User: The target is a Hedgehog/Intein (Hint) domain-containing protein from Rhodobacterales: MADKFKGISSGTSGPAVRHFLITPSDSVDLDPRPRLIYCAAAGTIVVRDAAGTDLSYTLERGDRLEFRGVRVMAAGTTGTWYGWI
The starting minibinder is: MSEEEKKEALEMLALAFGAPADNQRQIINQFEAILKGDDALVERAVEQAAAMDDPDQREMAEILRDFVRENRGLSLDEGLERFLAFLRRRLSQ

The two are predicted to dock like this:
């Protein structure tokens, strides 16, 4: 791998540098995939993994889901979610 | 359309979604899905904007929804061009 910073990048162990509002969708993957999903307003988030498995997580404001999900599903998702990258 | 106009259209779409303008791949993917008829996505964006304390985001999300109601099945390039034109007409009133 020619990218000499990927193994020591701040993206794996340093603080997040960007955040974006997640618009849940049953048809659109997250791109880029966030390192962490932050709960800004309490609810349930339905997250699809790389294998296509959907799991729901019920979280409170301030909670963090440290999971690099592929998609946040519109069906079943409530609350307000930000992706950190 | 010029690169400057394309950038302007993407910046306005970013505003509609409450996303930073440099999140271009997500913005493009979401707009393309809406053009293909994903009405739930645009309605979710309007709901999110209504919950945010940002009147510019709310206005832009509503303009996007209005645009989609009149414009379906466009290619991405056609959609960007027409969205920018639609936006300019709405803001000139």
């Amino acid at each position: 791998m020619a990218d000499k910073f990927k193994g020591i990048s701040s993206g794996t162990s340093g603080p997040a540098v960007r955040h974006f509002l997640i618009t849940p969708s049953d048809s659109v993957d997250l791109d880029p995939r966030p390192r962490l999903i932050y709960c800004a307003a309490a609810g349930t988030i339905v997250v699809r993994d790389a294998a296509g498995t959907d799991l729901s997580y019920t979280l409170e404001r301030g909670d963090r889901l440290e999971f690099r999900g592929v998609r946040v599903m519109a069906a079943g998702t409530t609350g307000t979610w930000y992706g950190w990258i | 359309m010029s690169e400057e106009e394309k950038k302007e259209a993407l910046e306005m779409l970013a505003l509609a979604f409450g996303a930073p303008a440099d999140n271009q791949r997500q913005i493009i993917n979401q707009f393309e899905a809406i053009l293909k008829g994903d009405d739930a996505l645009v309605e979710r964006a309007v709901e999110q904007a209504a919950a945010m304390d940002d009147p510019d985001q709310r206005e832009m999300a509503e303009i996007l929804r209005d645009f989609v109601r009149e414009n379906r099945g466009l290619s991405l390039d056609e959609g960007l061009e027409r969205f920018l034109a639609f936006l300019r007409r709405r803001l000139s009133q």
Where do they meet?

Model: The site combines target strand residues, including R18, F20 and L21, with loops spanning I22 to P32 and holding A74 and T77. The binder presents its second and third helices and nearby loops. All structures and binding outcomes here are computed from models, not measured. Each step is compared with the incumbent, the best design so far.

User: Suppose Q57L were present. Would the binder be predicted to bind more poorly?

Model: Yes, more poorly. Q57, in helix 4, grazes target L21, while leucine makes no lasting contact. Binder L41 gains packing against target S25 and V28, but binder Q48 loses its backbone hydrogen bond to I22 and its packing with T23, which may be the cost. Q57 stays.

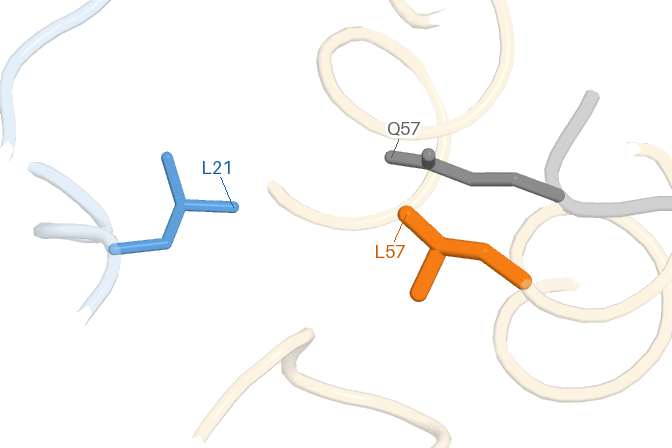
Q57L near target L21, with the old side chain gray, the new one orange and target residues blue. In every panel, a dashed line is a polar contact in that particular model; the text counts only contacts that most of the models share.

User: Classify Q57N as predicted to enhance affinity, reduce it or be neutral.

Model: Neutral, so the incumbent stands. Asparagine also loses touch with target L21, suggesting that contact is dispensable. Binder Q48 lets go of target T23, while binder N23 and L41 gain packing, perhaps in compensation.

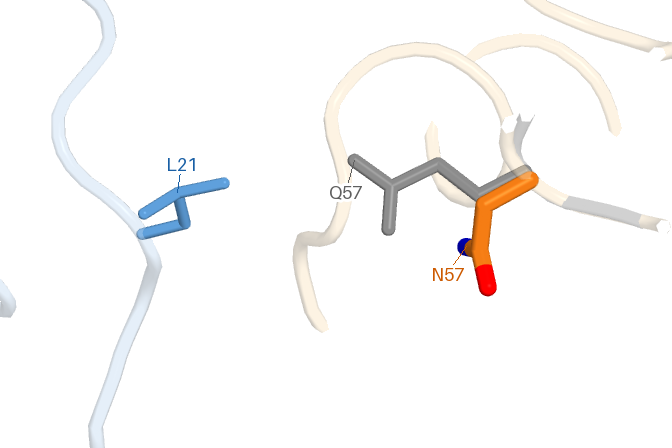
Q57N near target L21.

User: Tell me what F17W with R44L does to predicted affinity.

Model: It lowers it sharply, leaving no reliable pose, and both are dropped. F17, in helix 1, only brushes target L21 and T23. R44, in helix 3, rests against target T23 and P24 and hydrogen-bonds to the backbone of A74 and T77. Leucine cannot make those bonds, though the bulkier tryptophan may share the blame.

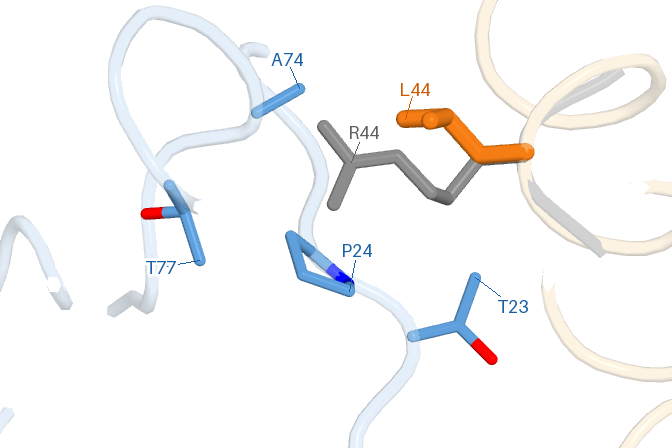
R44L, overlaid on the earlier pose, with target T23, P24, A74 and T77.

User: Would P20L make it a poorer binder in the models?

Model: Yes, far poorer, with no dependable placement. Binder P20 sits in a loop against target F20. Leucine is also nonpolar, so proline's compact shape or its restraint of the loop probably matters. P20 stays.

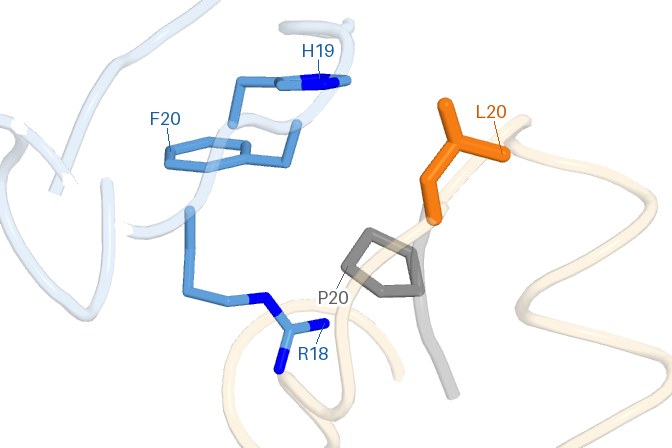
P20L, overlaid on the earlier pose, with target R18, H19 and F20.

User: How would you classify R44K?

Model: Affinity-reducing in the prediction, so R44 stays. Lysine keeps the charge and the bond to target T77 and lies against A74, but loses the A74 hydrogen bond and the packing with T23 and P24. Arginine's broad, branched tip seems better at bridging the two loops.

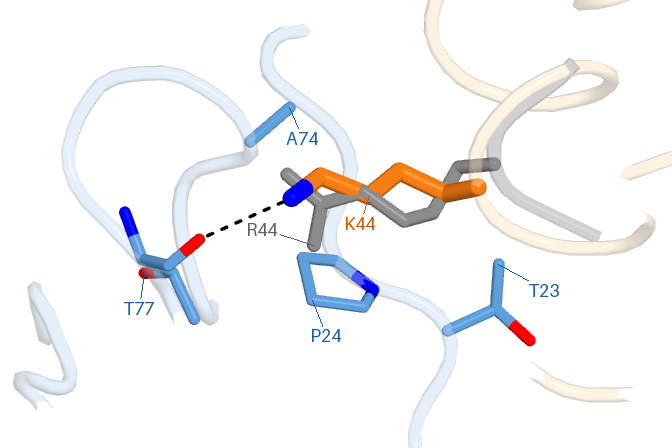
R44K with target T23, P24, A74 and T77.

User: What does D38N do to affinity?

Model: It lowers predicted affinity greatly and is discarded. D38, in the loop before helix 3, hydrogen-bonds to target S27, whereas the variant cannot be placed with confidence. Asparagine is similar in size but neutral, which suggests the charged acceptor matters.

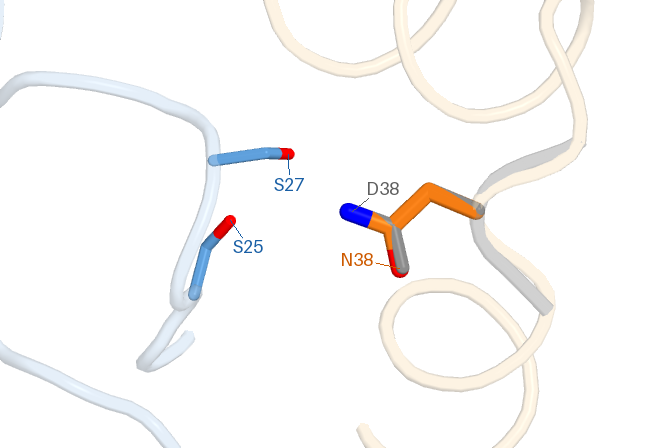
D38N, overlaid on the earlier pose, with target S25 and S27.

User: Suppose R25W and N29S were present. Would binding suffer?

Model: Yes, severely by prediction, and neither is kept. In helix 2, R25 lies against target D31 and forms a salt bridge with it, while N29 skims V28 and D31. No trustworthy pose remains. Losing the charge pair is a plausible cause, but this step cannot separate the mutations.

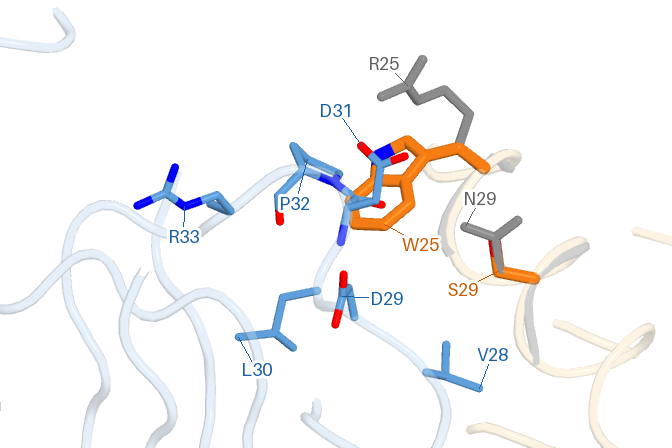
R25W and N29S, overlaid on the earlier pose, with target V28 through R33.

User: Classify Q26N together with Q30I.

Model: Strongly affinity-reducing in the models, with no settled pose, so both are dropped. Q26, in helix 2, hydrogen-bonds to the backbone of target D29 and D31, contacts L30, and also bonds to D31 through its own backbone. Binder Q30 only brushes target T23 and V28. Asparagine may be too short for Q26's role, although isoleucine could contribute.

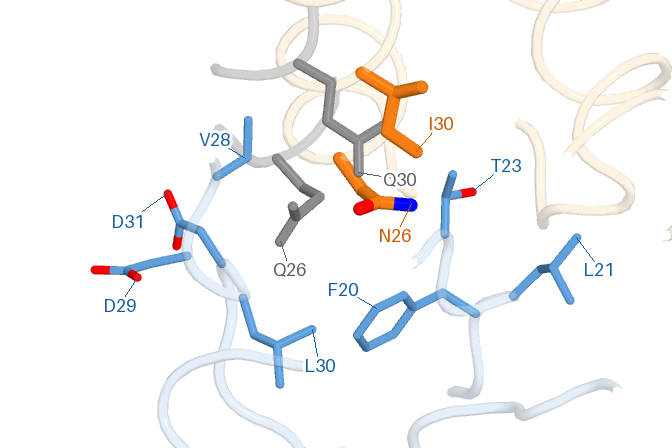
Q26N and Q30I with target T23, V28, D29, L30 and D31.

User: Tell me what R25I does to affinity.

Model: It lowers predicted affinity steeply, leaving the pose uncertain. Isoleucine cannot form the salt bridge to target D31. With this mutation tested alone, the case for a positive charge here grows. R25 stays.

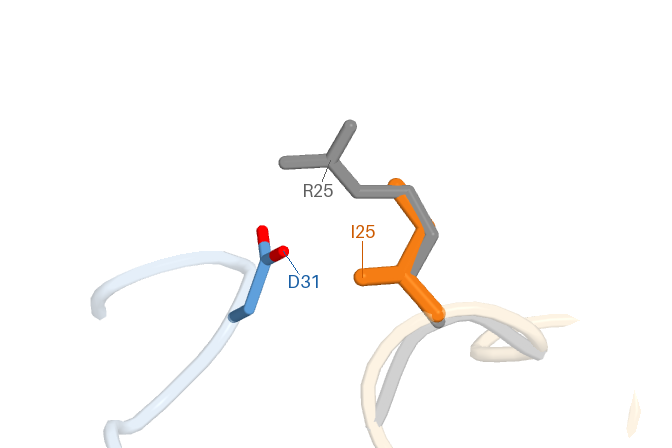
R25I, overlaid on the earlier pose, with target D31.

User: Would Q30Y make it a poorer binder?

Model: No, a better one by prediction, and it becomes the incumbent. Where glutamine grazed target T23 and V28, tyrosine sits against both and hydrogen-bonds to the T23 backbone. A ring with a polar tip appears to suit this spot, outweighing binder Q48's lost packing with T23.

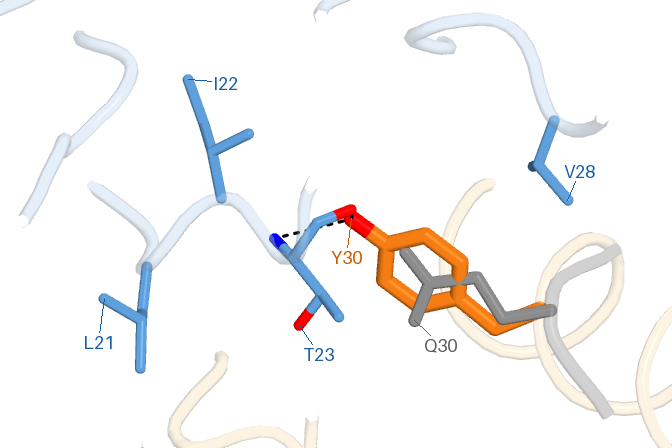
Q30Y with target L21, I22, T23 and V28.

User: How does N23Q classify?

Model: Affinity-enhancing in the models, so it joins Y30 in the incumbent. This binder loop residue lightly touches target F20, P32 and I85 in both forms, and glutamine trades D31 for R18. Such faint contacts do not explain the gain.

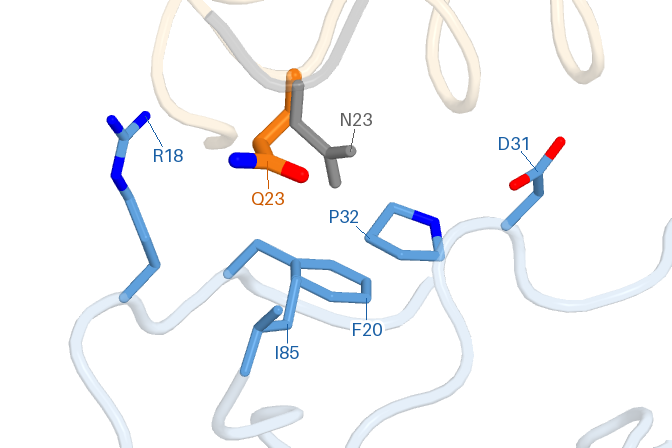
N23Q with target R18, F20, D31, P32 and I85.

User: What do Q26L and L41V together do to affinity?

Model: They lower predicted affinity greatly, and neither is kept. L26 rests on target F20, giving up the hydrogen bonds to D29 and D31. In helix 3, L41 lay against target T23, while the smaller valine just skims T23 and S25. Binder Q48 also loses its bond to T23. Either mutation could be responsible.

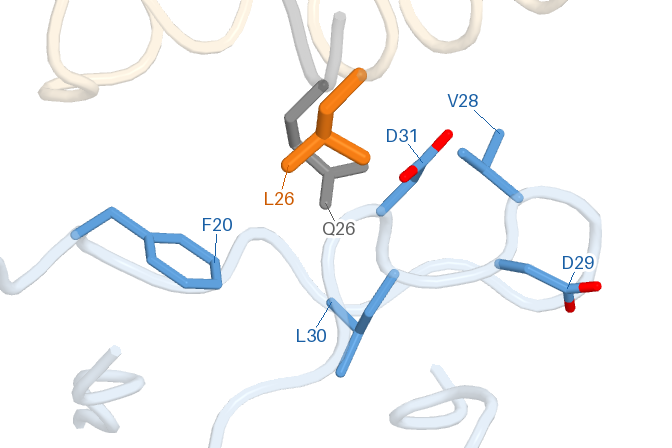
Q26L with target F20 and V28 through D31.

User: Suppose A19M and Q23F were present. Would binding be poorer?

Model: No, it is predicted to be better, and both enter the incumbent. In the binder's loop, A19 had no lasting contact, whereas methionine reaches target F20. Phenylalanine turns glutamine's light touches into packing against R18, F20 and P32. Covering this largely nonpolar patch probably helps, though neither mutation can be credited alone.

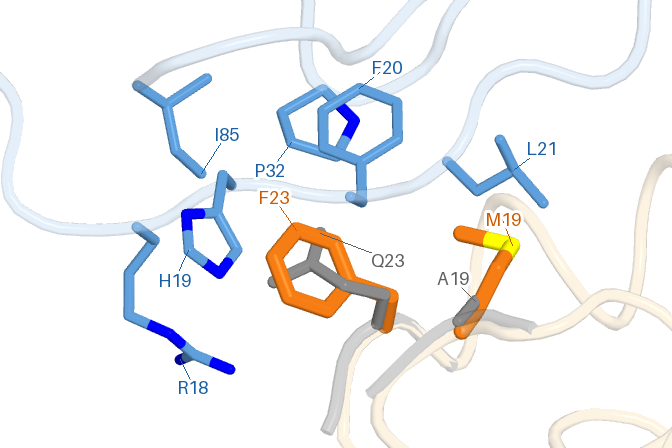
A19M and Q23F with target R18, F20, P32 and I85.

User: Classify the D38Q variant.

Model: Strongly affinity-reducing by prediction, so D38 stays. Glutamine still touches target S27, but the hydrogen bond is gone. Both neutral amides fare badly here, consistent with a need for aspartate's carboxylate.

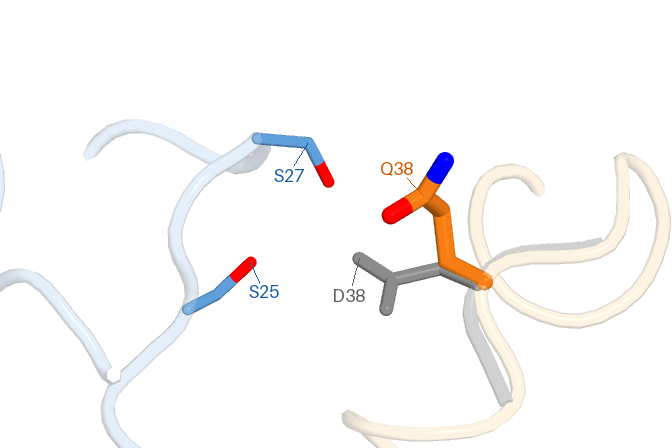
D38Q with target S25 and S27.

User: Tell me what Q26L does by itself.

Model: It lowers predicted affinity sharply and is rejected. No credible pose emerges, so leucine is damaging even without L41V. Its side chain cannot hydrogen-bond to the backbone of target D29 and D31, which seems to call for glutamine's polarity and reach.

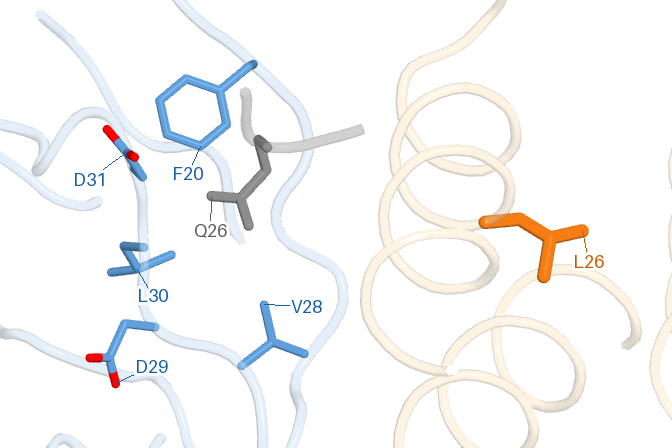
Q26L, overlaid on the earlier pose, with target F20 and V28 through D31.

User: Would Y30F make it a poorer binder?

Model: Yes, poorer in the models, so Y30 stays. The ring still meets target T23 and V28, but removing the hydroxyl removes the bond to T23's backbone. Packing also shifts at binder F17, L41 and M52, yet that bond is the likeliest explanation.

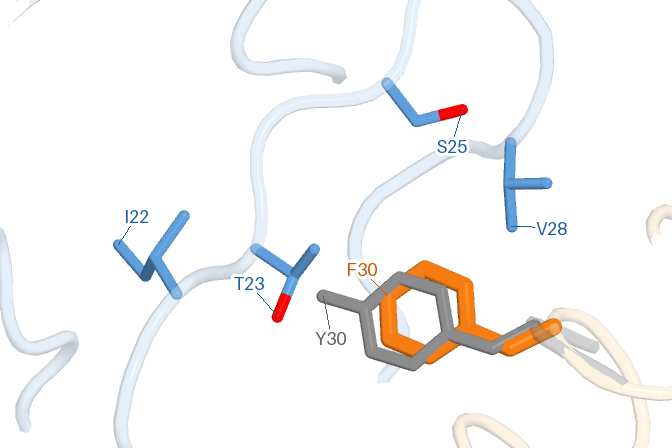
Y30F with target I22, T23, S25 and V28.

User: How would you classify F23W?

Model: Affinity-reducing by prediction, so F23 stays. Tryptophan keeps the packing with target R18, F20 and P32 and adds I85. The contacts do not explain the decline, though the larger ring may fit less comfortably.

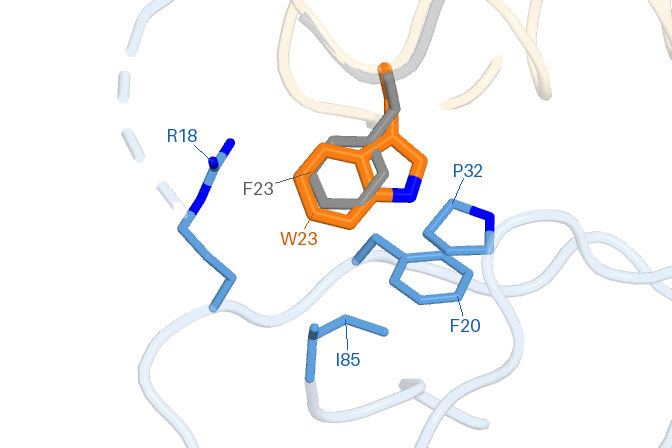
F23W, with the old binder overlaid on the new pose, beside target R18, F20, P32 and I85.

User: Which design is best overall?

Model: The one carrying A19M, N23F and Q30Y relative to the start: MSEEEKKEALEMLALAFGMPADFQRQIINYFEAILKGDDALVERAVEQAAAMDDPDQREMAEILRDFVRENRGLSLDEGLERFLAFLRRRLSQ
It is predicted to bind far better than the starting design, with a confidently modelled interface.

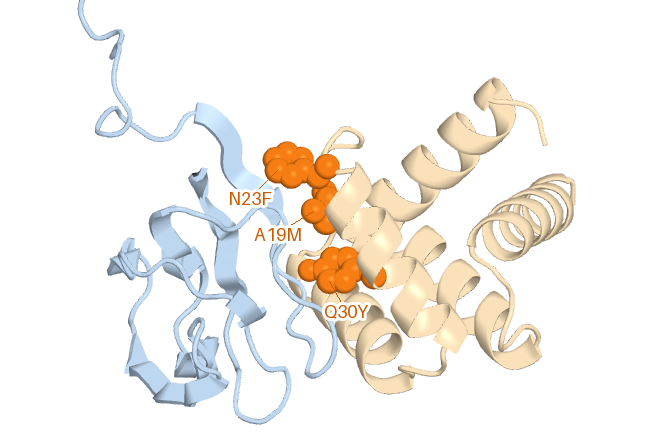
The final complex, with the target pale blue, the binder pale orange and the side chains changed from the start as orange spheres.

User: What does this target want from a binder?

Model: The predictions favor precise polar anchors along the target's loops: binder R25 pairing with D31, Q26 bonding to the backbone of D29 and D31, D38 bonding to S27, and R44 reaching the backbone of A74 and T77. Binder Y30 supplies both a ring against target T23 and V28 and a hydroxyl for T23's backbone, with binder L41 and Q48 also meeting T23.

Around target F20, the models favor nonpolar cover from binder P20 and the M19 and F23 pair, beside binder D22's salt bridge to R18. The gains come at positions that had little or no contact.

The predictions argue against replacing the anchors with hydrophobic residues, or even with close relatives such as lysine at 44 or an amide at 38. They also disfavor leucine at binder positions 20 and 57, phenylalanine at 30, and tryptophan at 23, where extra contact does not improve modelled binding.